Fitting an antibody around an arginine on a VOC domain protein

An arginine sits in a loop just past the end of a helix, offering a positive charge and a fan of hydrogen bond donors. It marks the site addressed here, on a VOC domain-containing protein from Bacteroidota. The binder is an antibody Fv. Every structure and binding outcome that follows is computed, and none has been measured.

Target sequence: MKVNRFITNVCSDHLQRSADFYCELFGLDKSFESDWFMLLQSDHLELGIVKRSHDIVPEKYKHKASGFYLTFVVNNVETVHQKLIKTRYPIVDPPQDTFYGQRRMLITDPDGTLIDISSPVEGFQFE

Starting design: VH: QVQLVQSGAEVKKPGASVKVSCKASGYTFAYETINWVRQAPGQGLEWMGWIYPYESITNYAQKVQGRVTMTADTSTSTAYMDLRSLRSDDTAVYYCARFLYVGPSDDDDNIDVWGQGTTVTVSS VL: DIVMTQTPLSLSVTPGQPASISCKSSQSVKALFLVDDLYWYLQKPGQPPQLLIYEASTRASGVPDRFSGSGSGTDFTLKISRVEAEDVGIYYCMQGAEDPYTFGQGTKVEIK

Co-folded model of the target and the binder:
């Protein structure tokens, strides 16, 4: 079996605000818009935003996501960090160098989904 | 409960310095900015700057640039505003404030909170 | 710097009558995620400012529904549908979209 596409769908109580969050921070474009679903994409990824209350989401799954988080690797996490401080967006963990060679910041999206925004540490080598 | 509690009133002579403290509780002090705002008698509100305590990143209003130093002690959750070379027109009530942040709308801790104010009087 | 201009600077209102305050910014106060980062504060005598409205039109928790905010971009209005004695004070708009954060000059509201 060959997988042709992989799409993450975020169930959201804030469809438009969630879409704007991902588009503005990560440069995604809205390729499909409706009152219950938005598809966001770039050359390298697709992200769906689904209205949590819509009937297409089975009742038992109308809850906030858990057990995973999303990682966006960007050119410079410090640029995103400065935007967030300036506009007072909540930061879970400010940028810090990790043991695996990424400078990582943690935030949440409008629905509380954990987001890792990272950029590579220059010159990092595993020992 | 988010609270900001400031140090008491100060009387100073021109040329002196004043250091106002602002003790925070009820939230993660290190990761949110503290703003300083002053109000001269009978005048409007004037933003002086903010500090982001985690990395001591500061941003000062141009009018006080060079005379103000904002610091934070994350171990005591206390922010400080140090204003030097005081002049009579620095006489004001000085507030620290935590402004609202943009985020999940159901966060009960996202409240706008101001300290009680610290009166600083500069007179000869 | 974004200049915030309030009009009028003073209002004298008969109890129970409406009041309206304008706040105009010298440039857009759209912040991250396309929200108007525009606030309305009330400062009662001897007290620190208290938040009434954020994001131009959203009432803060515990604020009576006689307060409403409207506008977008550069032109904003605070309305009080029926002024009460406890509404006396100085009203400020503030933008938080761009450093330095800036306040309007204030509008003093009195009961006549």
């Amino acid at each position: 079996m060959k997988v042709n596409r992989f799409i993450t769908n975020v169930c959201s109580d804030h469809l438009q605000r969630s879409a704007d969050f991902y588009c503005e921070l990560f440069g995604l474009d809205k390729s499909f818009e409706s009152d219950w679903f938005m598809l966001l994409q770039s050359d390298h990824l697709e992200l769906g935003i689904v209205k949590r209350s819509h009937d297409i989401v089975p009742e038992k799954y109308k809850h906030k996501a858990s057990g995973f988080y999303l990682t966006f690797v960007v050119n410079n996490v410090e640029t995103v960090h400065q935007k967030l401080i300036k506009t007072r967006y909540p930061i879970v963990d400010p940028p810090q160098d990790t043991f695996y060679g990424q400078r990582r910041m943690l935030i949440t999206d409008p629905d509380g989904t954990l987001i890792d925004i990272s950029s590579p540490v220059e010159g990092f080598q595993f020992e | 409960q988010v609270q900001l509690v400031q140090s008491g009133a100060e009387v100073k002579k021109p040329g002196a310095s004043v250091k106002v403290s602002c003790k925070a509780s009820g939230y993660t002090f290190a990761y949110e900015t503290i703003n300083w705002v002053r109000q001269a008698p009978g005048q409007g509100l004037e933003w002086m700057g903010w500090i982001y305590p985690y990395e001591s990143i500061t941003n000062y209003a141009q009018k006080v640039q060079g005379r103000v130093t904002m610091t934070a002690d994350t171990s005591t959750s206390t922010a400080y505003m140090d204003l030097r070379s005081l002049r009579s027109d620095d006489t004001a009530v000085y507030y620290c404030a935590r402004f609202l942040y943009v985020g999940p709308s159901d966060d009960d801790d996202n409240i706008d909170v101001w300290g009680q104010g610290t009166t600083v009087t500069v007179s000869s | 710097d974004i200049v915030m201009t309030q009009t009028p600077l003073s209002l004298s209102v008969t109890p129970g009558q409406p009041a309206s305050i304008s706040c105009k910014s010298s440039q857009s106060v759209k912040a991250l995620f396309l929200v108007d980062d525009l606030y309305w504060y009330l400062q009662k005598p001897g007290q620190p400012p208290q938040l009434l409205i954020y994001e131009a039109s959203t009432r803060a928790s515990g604020v009576p529904d006689r307060f409403s905010g409207s506008g977008s971009g550069t032109d904003f209005t605070l309305k009080i549908s029926r002024v009460e004695a406890e509404d006396v004070g100085i009203y400020y708009c503030m933008q938080g979209a761009e450093d330095p954060y800036t306040f309007g000059q204030g509008t003093k509201v009195e009961i006549k």

Numbering runs sequentially along each chain. Binder residues carry HC or LC, for heavy or light chain, and unmarked residues belong to the target. The arginine is Arg88, ringed at the start by LC Asp37, LC Tyr39, LC Gly96, LC Tyr101 and HC CDR3. Each candidate is built on and compared with the template, the best design so far.

HC Tyr52, in CDR2, rests against His81 and Ile85 on the helix, while HC Gly103, in CDR3, grazes Arg17, Tyr89 and Pro90. What follows from HC Tyr52Glu with HC Gly103Thr?

Prediction: Binding is essentially unchanged, and the template stays. The glutamate keeps Ile85 but loses His81, and the threonine only brushes Pro90. Elsewhere HC Ile57 settles on Ile85 and LC Asp99 pairs with Lys86, which may offset the lost ring.

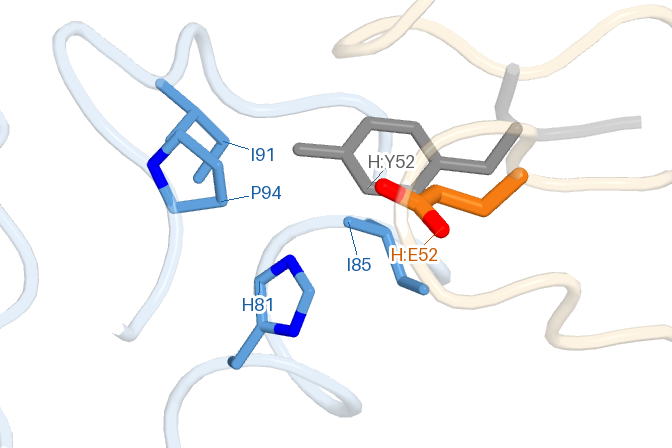
HC Tyr52Glu near His81 and Ile85, with the old side chain gray, the new one orange and target residues blue. These views use one predicted model apiece and draw its polar contacts as dashes; the description keeps to bonds found in a majority of the models.

HC Val102, in CDR3, makes a backbone-to-backbone hydrogen bond with Arg88. How does HC Val102Ile fare?

Prediction: Binding holds level, so valine stays. The bond survives, as one might expect of a main-chain contact, and LC Phe33 picks up Arg17 to no evident benefit.

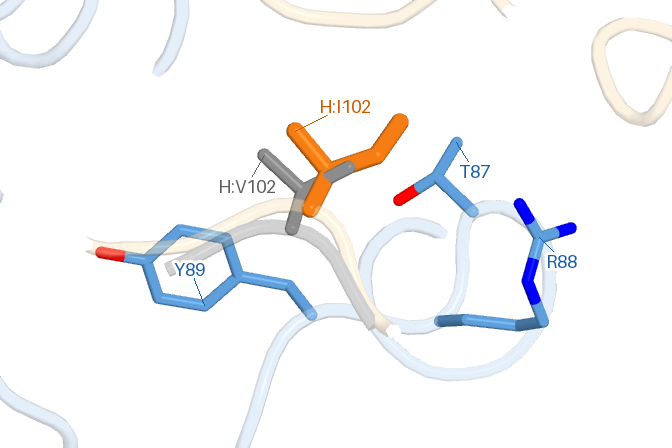
HC Val102Ile beside Thr87, Arg88 and Tyr89.

LC Phe33, in CDR1, lies among Asp20, Phe21, Glu24, Leu25 and Tyr89, its backbone bonded to Glu24. LC Glu98, in CDR3, has no lasting contact. What do LC Phe33Tyr and LC Glu98Tyr do?

Prediction: They leave binding about where it was, and neither is kept. LC Tyr33 retains Phe21, Tyr89 and the backbone bond, adds a hydrogen bond to Tyr89, and trades packing on Asp20, Glu24 and Leu25 for Arg17 and Pro110. LC Tyr98 finds no partner, and LC Leu32 leaves Thr87. Gains and losses seem to cancel.

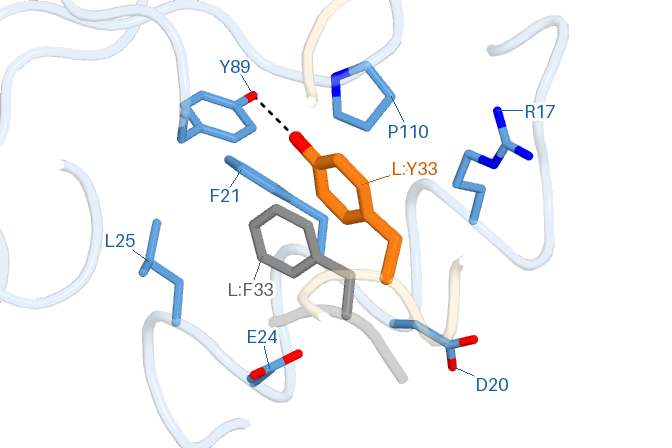
LC Phe33Tyr among Arg17, Phe21, Glu24, Leu25, Tyr89 and Pro110.

LC Tyr39 hydrogen bonds to Arg88, as does the backbone of LC Gly96 in CDR3. What happens with acids at both positions, LC Tyr39Glu and LC Gly96Glu?

Prediction: Binding is greatly reduced, and the pair is dropped. No reliable complex emerges to inspect. Opposite charges attract, but these acids may crowd the arginine's niche or repel the nearby LC Asp37.

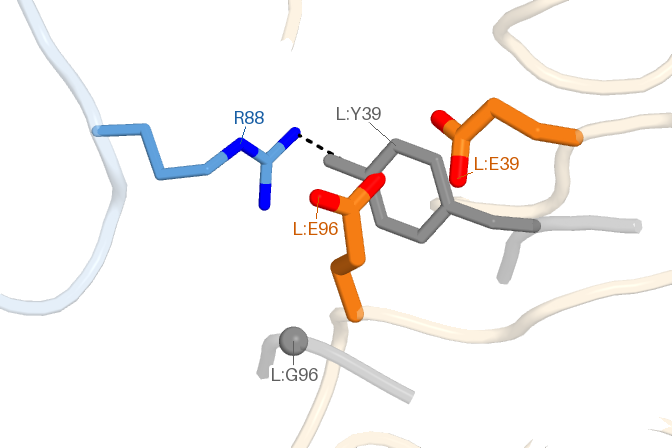
LC Tyr39Glu and LC Gly96Glu with Arg88.

HC Tyr31, in CDR1, covers Val92 and Pro94, and HC Tyr52 covers His81 and Ile85. Where do HC Tyr31Trp and HC Tyr52Leu lead?

Prediction: To sharply reduced binding, with no trustworthy placement of the antibody. The template stands. Reshaping both contacts may spoil the fit across helix and loop, though neither change can be blamed alone.

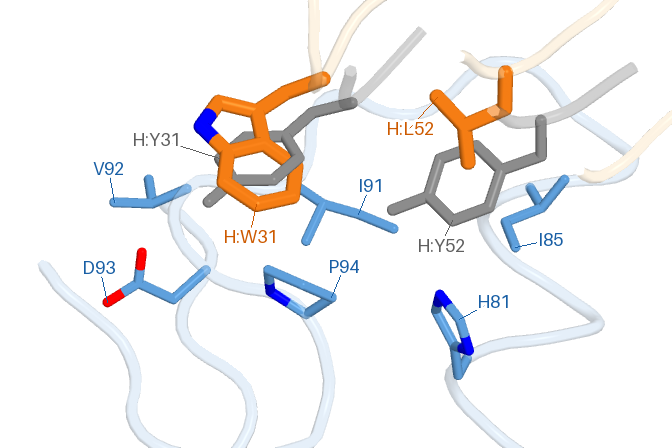
HC Tyr31Trp and HC Tyr52Leu near His81, Ile85, Val92 and Pro94.

LC Gly96 meets Arg88 through its backbone. What is the effect of LC Gly96Lys by itself?

Prediction: Binding is reduced, the pose becomes uncertain, and glycine stays. Lysine brings a like charge toward Arg88, but the candidate with glutamate here also lost ground. Lack of room, or a need for glycine's flexible backbone, would fit both.

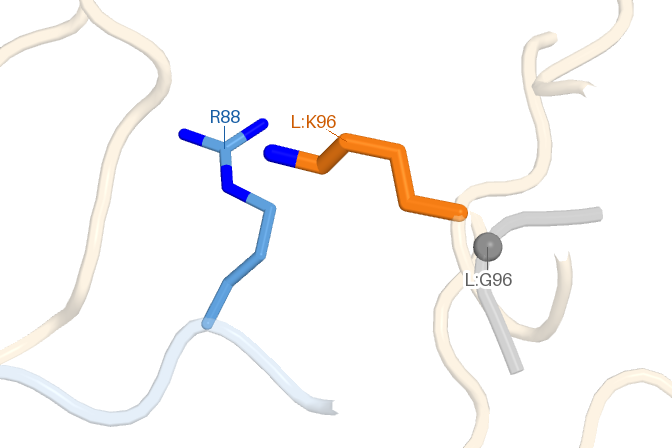
LC Gly96Lys with Arg88.

HC Tyr52 lies on His81 and Ile85, and LC Phe33 in the patch around Phe21, Leu25 and Tyr89. How about HC Tyr52Asn with LC Phe33Leu?

Prediction: A large reduction in binding leaves the template in place. No dependable pose is found. Removing both rings plausibly strips too much packing surface, but their shares cannot be separated.

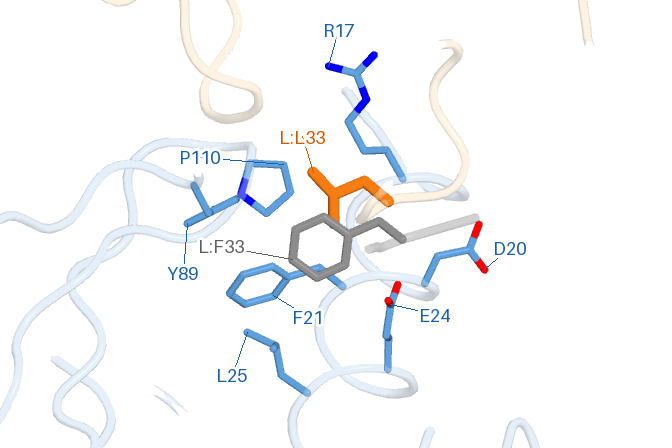
LC Phe33Leu with Phe21, Glu24, Leu25 and Tyr89.

In CDR3, HC Val102 bonds to the Arg88 backbone and HC Pro104 leans on Pro110. What comes of HC Val102Ile with HC Pro104Val?

Prediction: Binding is much the same, and neither change is adopted. The isoleucine loses the bond and just skims Tyr89, while the valine packs against Pro90. This stretch seems able to settle in more than one way.

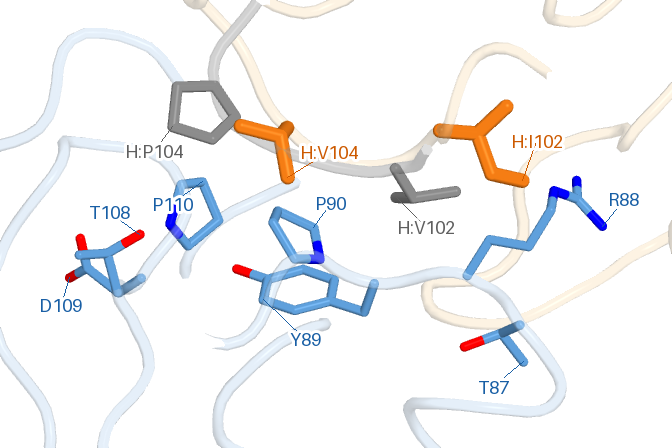
HC Val102Ile and HC Pro104Val near Arg88, Tyr89, Pro90 and Pro110.

HC Gly103 grazes Arg17, Tyr89 and Pro90, and LC Val35, in CDR1, grazes Arg17. What do the larger side chains of HC Gly103Ile and LC Val35Gln bring?

Prediction: No real change in binding, and no new template. Both only skim Arg17, the isoleucine also brushing Pro90, so the added atoms apparently bury little.

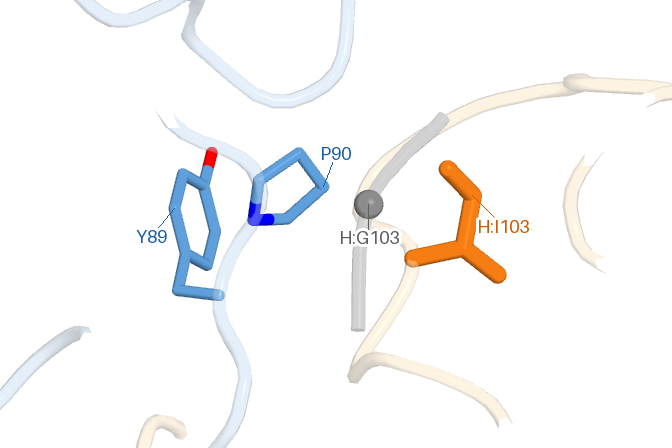
HC Gly103Ile beside Tyr89 and Pro90.

HC Phe99, at the base of CDR3, scarcely reaches Arg88. Does the hydroxyl of HC Phe99Tyr make a difference?

Prediction: Binding is effectively unchanged, so phenylalanine remains. The tyrosine packs against Arg88, and HC Ser105 bonds to His14. Perhaps an arginine already so well surrounded gains little from another neighbor.

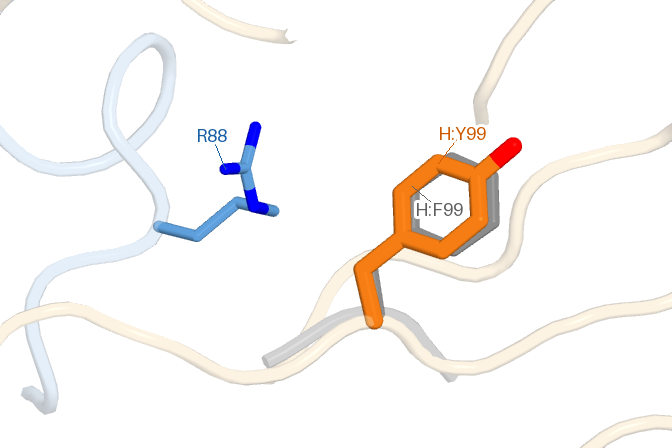
HC Phe99Tyr beside Arg88.

HC Tyr54, in CDR2, sits on Pro94, and LC Leu34, in CDR1, lightly touches Asp20 and Glu24. What results from HC Tyr54Trp with LC Leu34Lys?

Prediction: Binding is improved, and this candidate becomes the template. The tryptophan spans Pro94 and Gln96, while the lysine packs against Asp20 and forms a salt bridge with it. A broader ring suits an exposed proline, and a positive charge suits an acidic helix face, so either or both may be responsible.

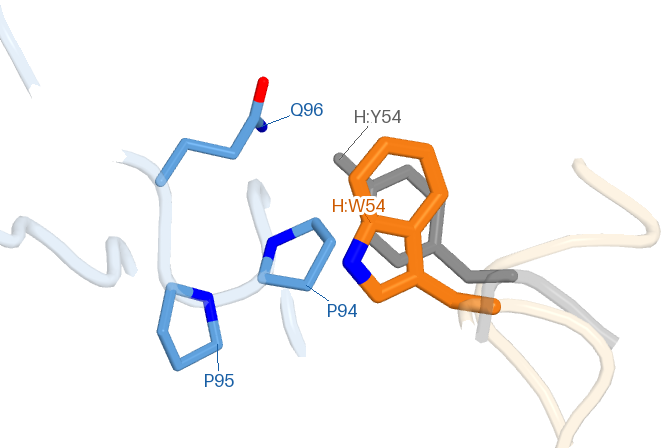
HC Tyr54Trp with Pro94, Pro95 and Gln96.

HC Ile57, in CDR2, brushes Gln82 and Ile85, and LC Asp99, in CDR3, has no steady partner. What about HC Ile57Lys with LC Asp99Glu?

Prediction: Improved binding carries both changes into the template. HC Lys57 and its neighbor HC Glu55 now hydrogen bond to Gln82, while LC Glu99 has no steady contact. HC Trp50 leaves Ile85, HC Glu55 loses a salt bridge to Arg103, and LC Phe33 leaves Asp20. Polar partners for Gln82 may outweigh those losses, though the lysine is not tested alone.

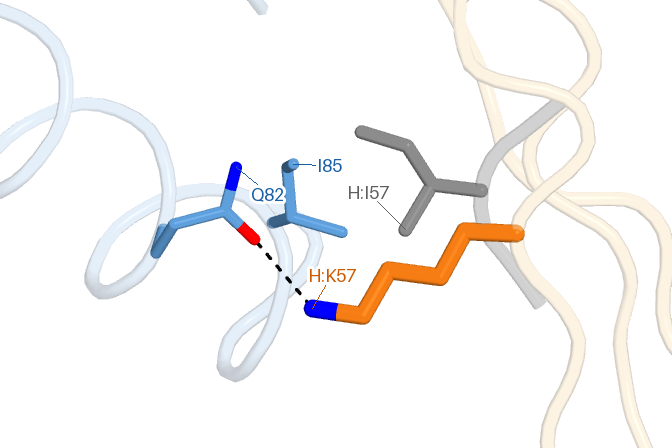
HC Ile57Lys beside Gln82 and Ile85.

HC Tyr52 now hydrogen bonds to His81 as well as packing on it and Ile85. LC Phe33 touches Phe21, Glu24, Leu25 and Tyr89. How do HC Tyr52Trp and LC Phe33Trp perform?

Prediction: Binding is reduced, and both are set aside. The larger rings reach Pro94 and Leu84 respectively, but their hydrogen bonds to His81 and Glu24 vanish, as do the bonds to Gln82. HC Glu55 and LC Lys34 gain salt bridges to Arg103 and Glu24, evidently not enough. The bulk may push polar partners out of register.

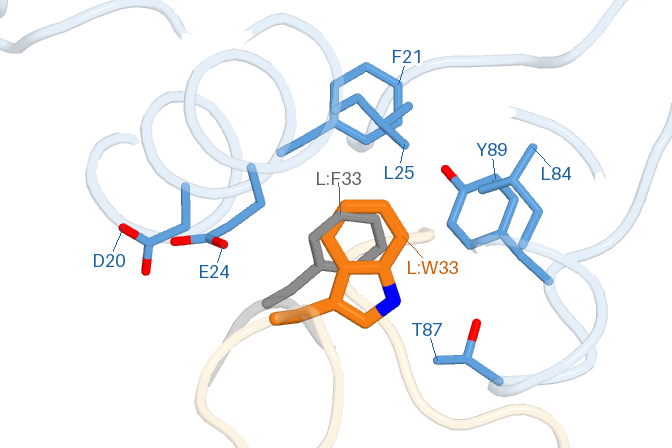
LC Phe33Trp among Phe21, Glu24, Leu25, Leu84 and Tyr89.

LC Ala31, in CDR1, makes no lasting contact with the target. What does LC Ala31Asn do?

Prediction: Binding is improved, and the asparagine joins the template. It has no steady contact either. However, LC Phe33 gives up Glu24 for Thr87, LC Lys34 escapes the like charge of the target's Lys30, and HC Glu55 bonds to His81. The effect is presumably indirect, perhaps through the shape of the loop.

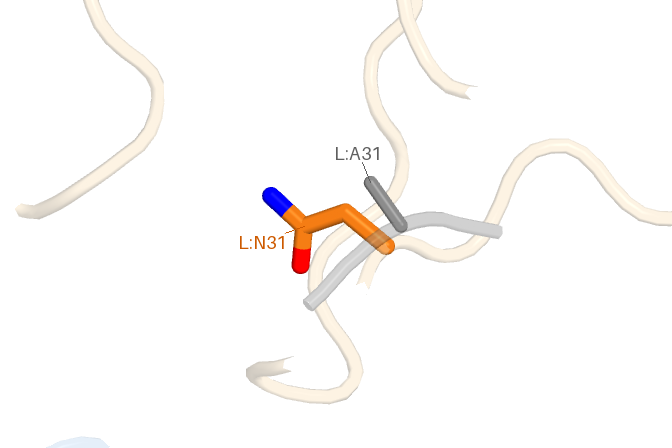
LC Ala31Asn, with no target residue close enough to be drawn.

In this template HC Val102 just brushes Thr87, and HC Pro104 packs against His14, Arg17 and Pro110. How do HC Val102Ile and HC Pro104Val fare in this setting?

Prediction: Binding again comes out about the same, and the template holds. The isoleucine skims Thr87, Arg88 and Tyr89. The valine moves onto Tyr89 and Pro90 while HC Tyr101 loses Tyr89, which looks like an even trade.

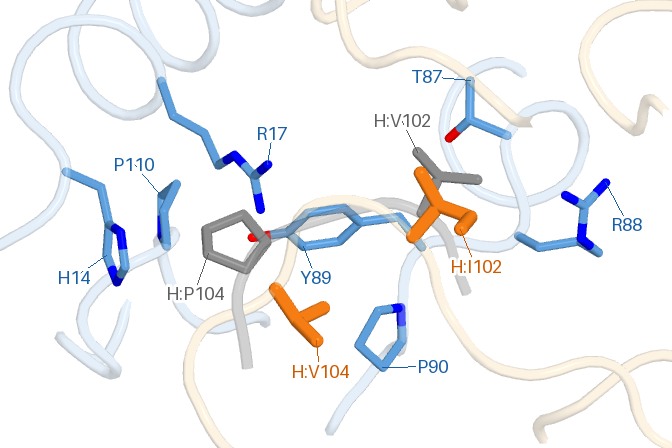
HC Val102Ile and HC Pro104Val near His14, Arg17, Tyr89, Pro90 and Pro110.

HC Pro104 has those same partners, and HC Asp109, further along CDR3, has no steady one. What if HC Pro104Val is paired with HC Asp109Asn?

Prediction: Binding is neither improved nor reduced to any clear degree, so nothing is kept. The valine again takes Tyr89 and Pro90, HC Tyr101 loses Tyr89, and the asparagine stays unengaged. HC Ser105 bonds to His14 and the Pro110 backbone, possibly replacing what the proline supplied.

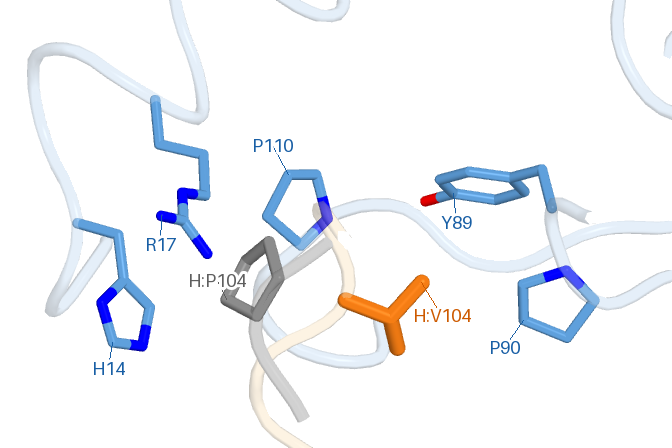
HC Pro104Val with His14, Arg17, Tyr89, Pro90 and Pro110.

HC Thr33, in CDR1, grazes Ile85 and Arg88, and HC Tyr101, in CDR3, lies across Arg88, Tyr89 and Pro90. What follows from HC Thr33Ile with HC Tyr101Arg?

Prediction: Reduced binding means the template is retained. The isoleucine only grazes Ile85 and the arginine keeps just Pro90, although HC Val102 regains its backbone bond to Arg88 and LC Phe33 returns to Glu24. Swapping a ring for a positive charge near Arg88 is a likely cause, but the changes are not separated.

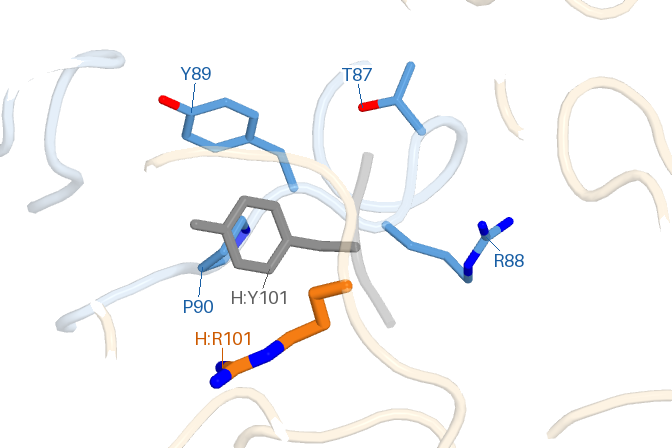
HC Tyr101Arg beside Arg88, Tyr89 and Pro90.

The best design overall carries HC Tyr54Trp, HC Ile57Lys, LC Ala31Asn, LC Leu34Lys and LC Asp99Glu. Its predicted binding is greatly improved over the start, and its interface is modelled with confidence.

Final design: VH: QVQLVQSGAEVKKPGASVKVSCKASGYTFAYETINWVRQAPGQGLEWMGWIYPWESKTNYAQKVQGRVTMTADTSTSTAYMDLRSLRSDDTAVYYCARFLYVGPSDDDDNIDVWGQGTTVTVSS VL: DIVMTQTPLSLSVTPGQPASISCKSSQSVKNLFKVDDLYWYLQKPGQPPQLLIYEASTRASGVPDRFSGSGSGTDFTLKISRVEAEDVGIYYCMQGAEEPYTFGQGTKVEIK

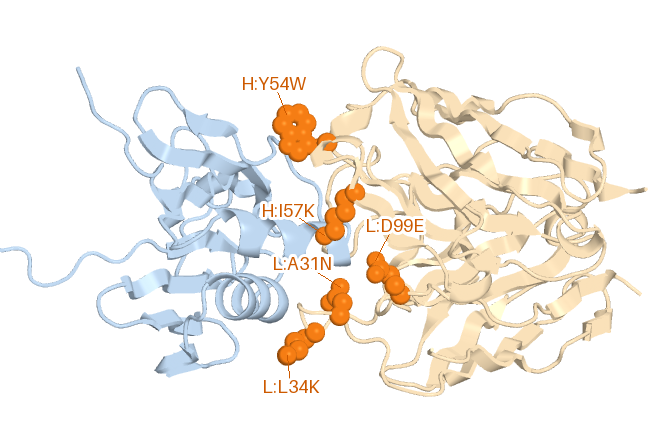
The whole final complex, with the target pale blue, the binder pale orange and side chains that differ from the start as orange spheres.

So what does this target want? The predictions favor keeping Arg88 enclosed by the acid LC Asp37, the hydroxyls of LC Tyr39 and LC Tyr101, the backbone of LC Gly96 and the ring of HC Tyr101. They favor aromatic cover on either side: LC Phe33 on Phe21, Leu25 and Tyr89, HC Tyr52 on His81 and Ile85, HC Tyr31 on Val92 and Pro94, and HC Trp54 on Pro94 and Gln96.

Around the rim they favor matched polar partners. In the final model HC Glu55 and HC Lys57 bond to Gln82, LC Lys34 pairs with Glu24, LC Glu99 with Lys86, LC Glu55 with Arg17 and HC Asp106 with Lys64. Asparagine at LC 31 helps without any steady contact, whereas the hydrophobic swaps tried at HC 102 to 104 bring no gain.

The predictions argue against long charged side chains at LC 96 and, less certainly because the changes came in pairs, against arginine at HC 101 or shrinking or enlarging the rings at HC 52 and LC 33 together.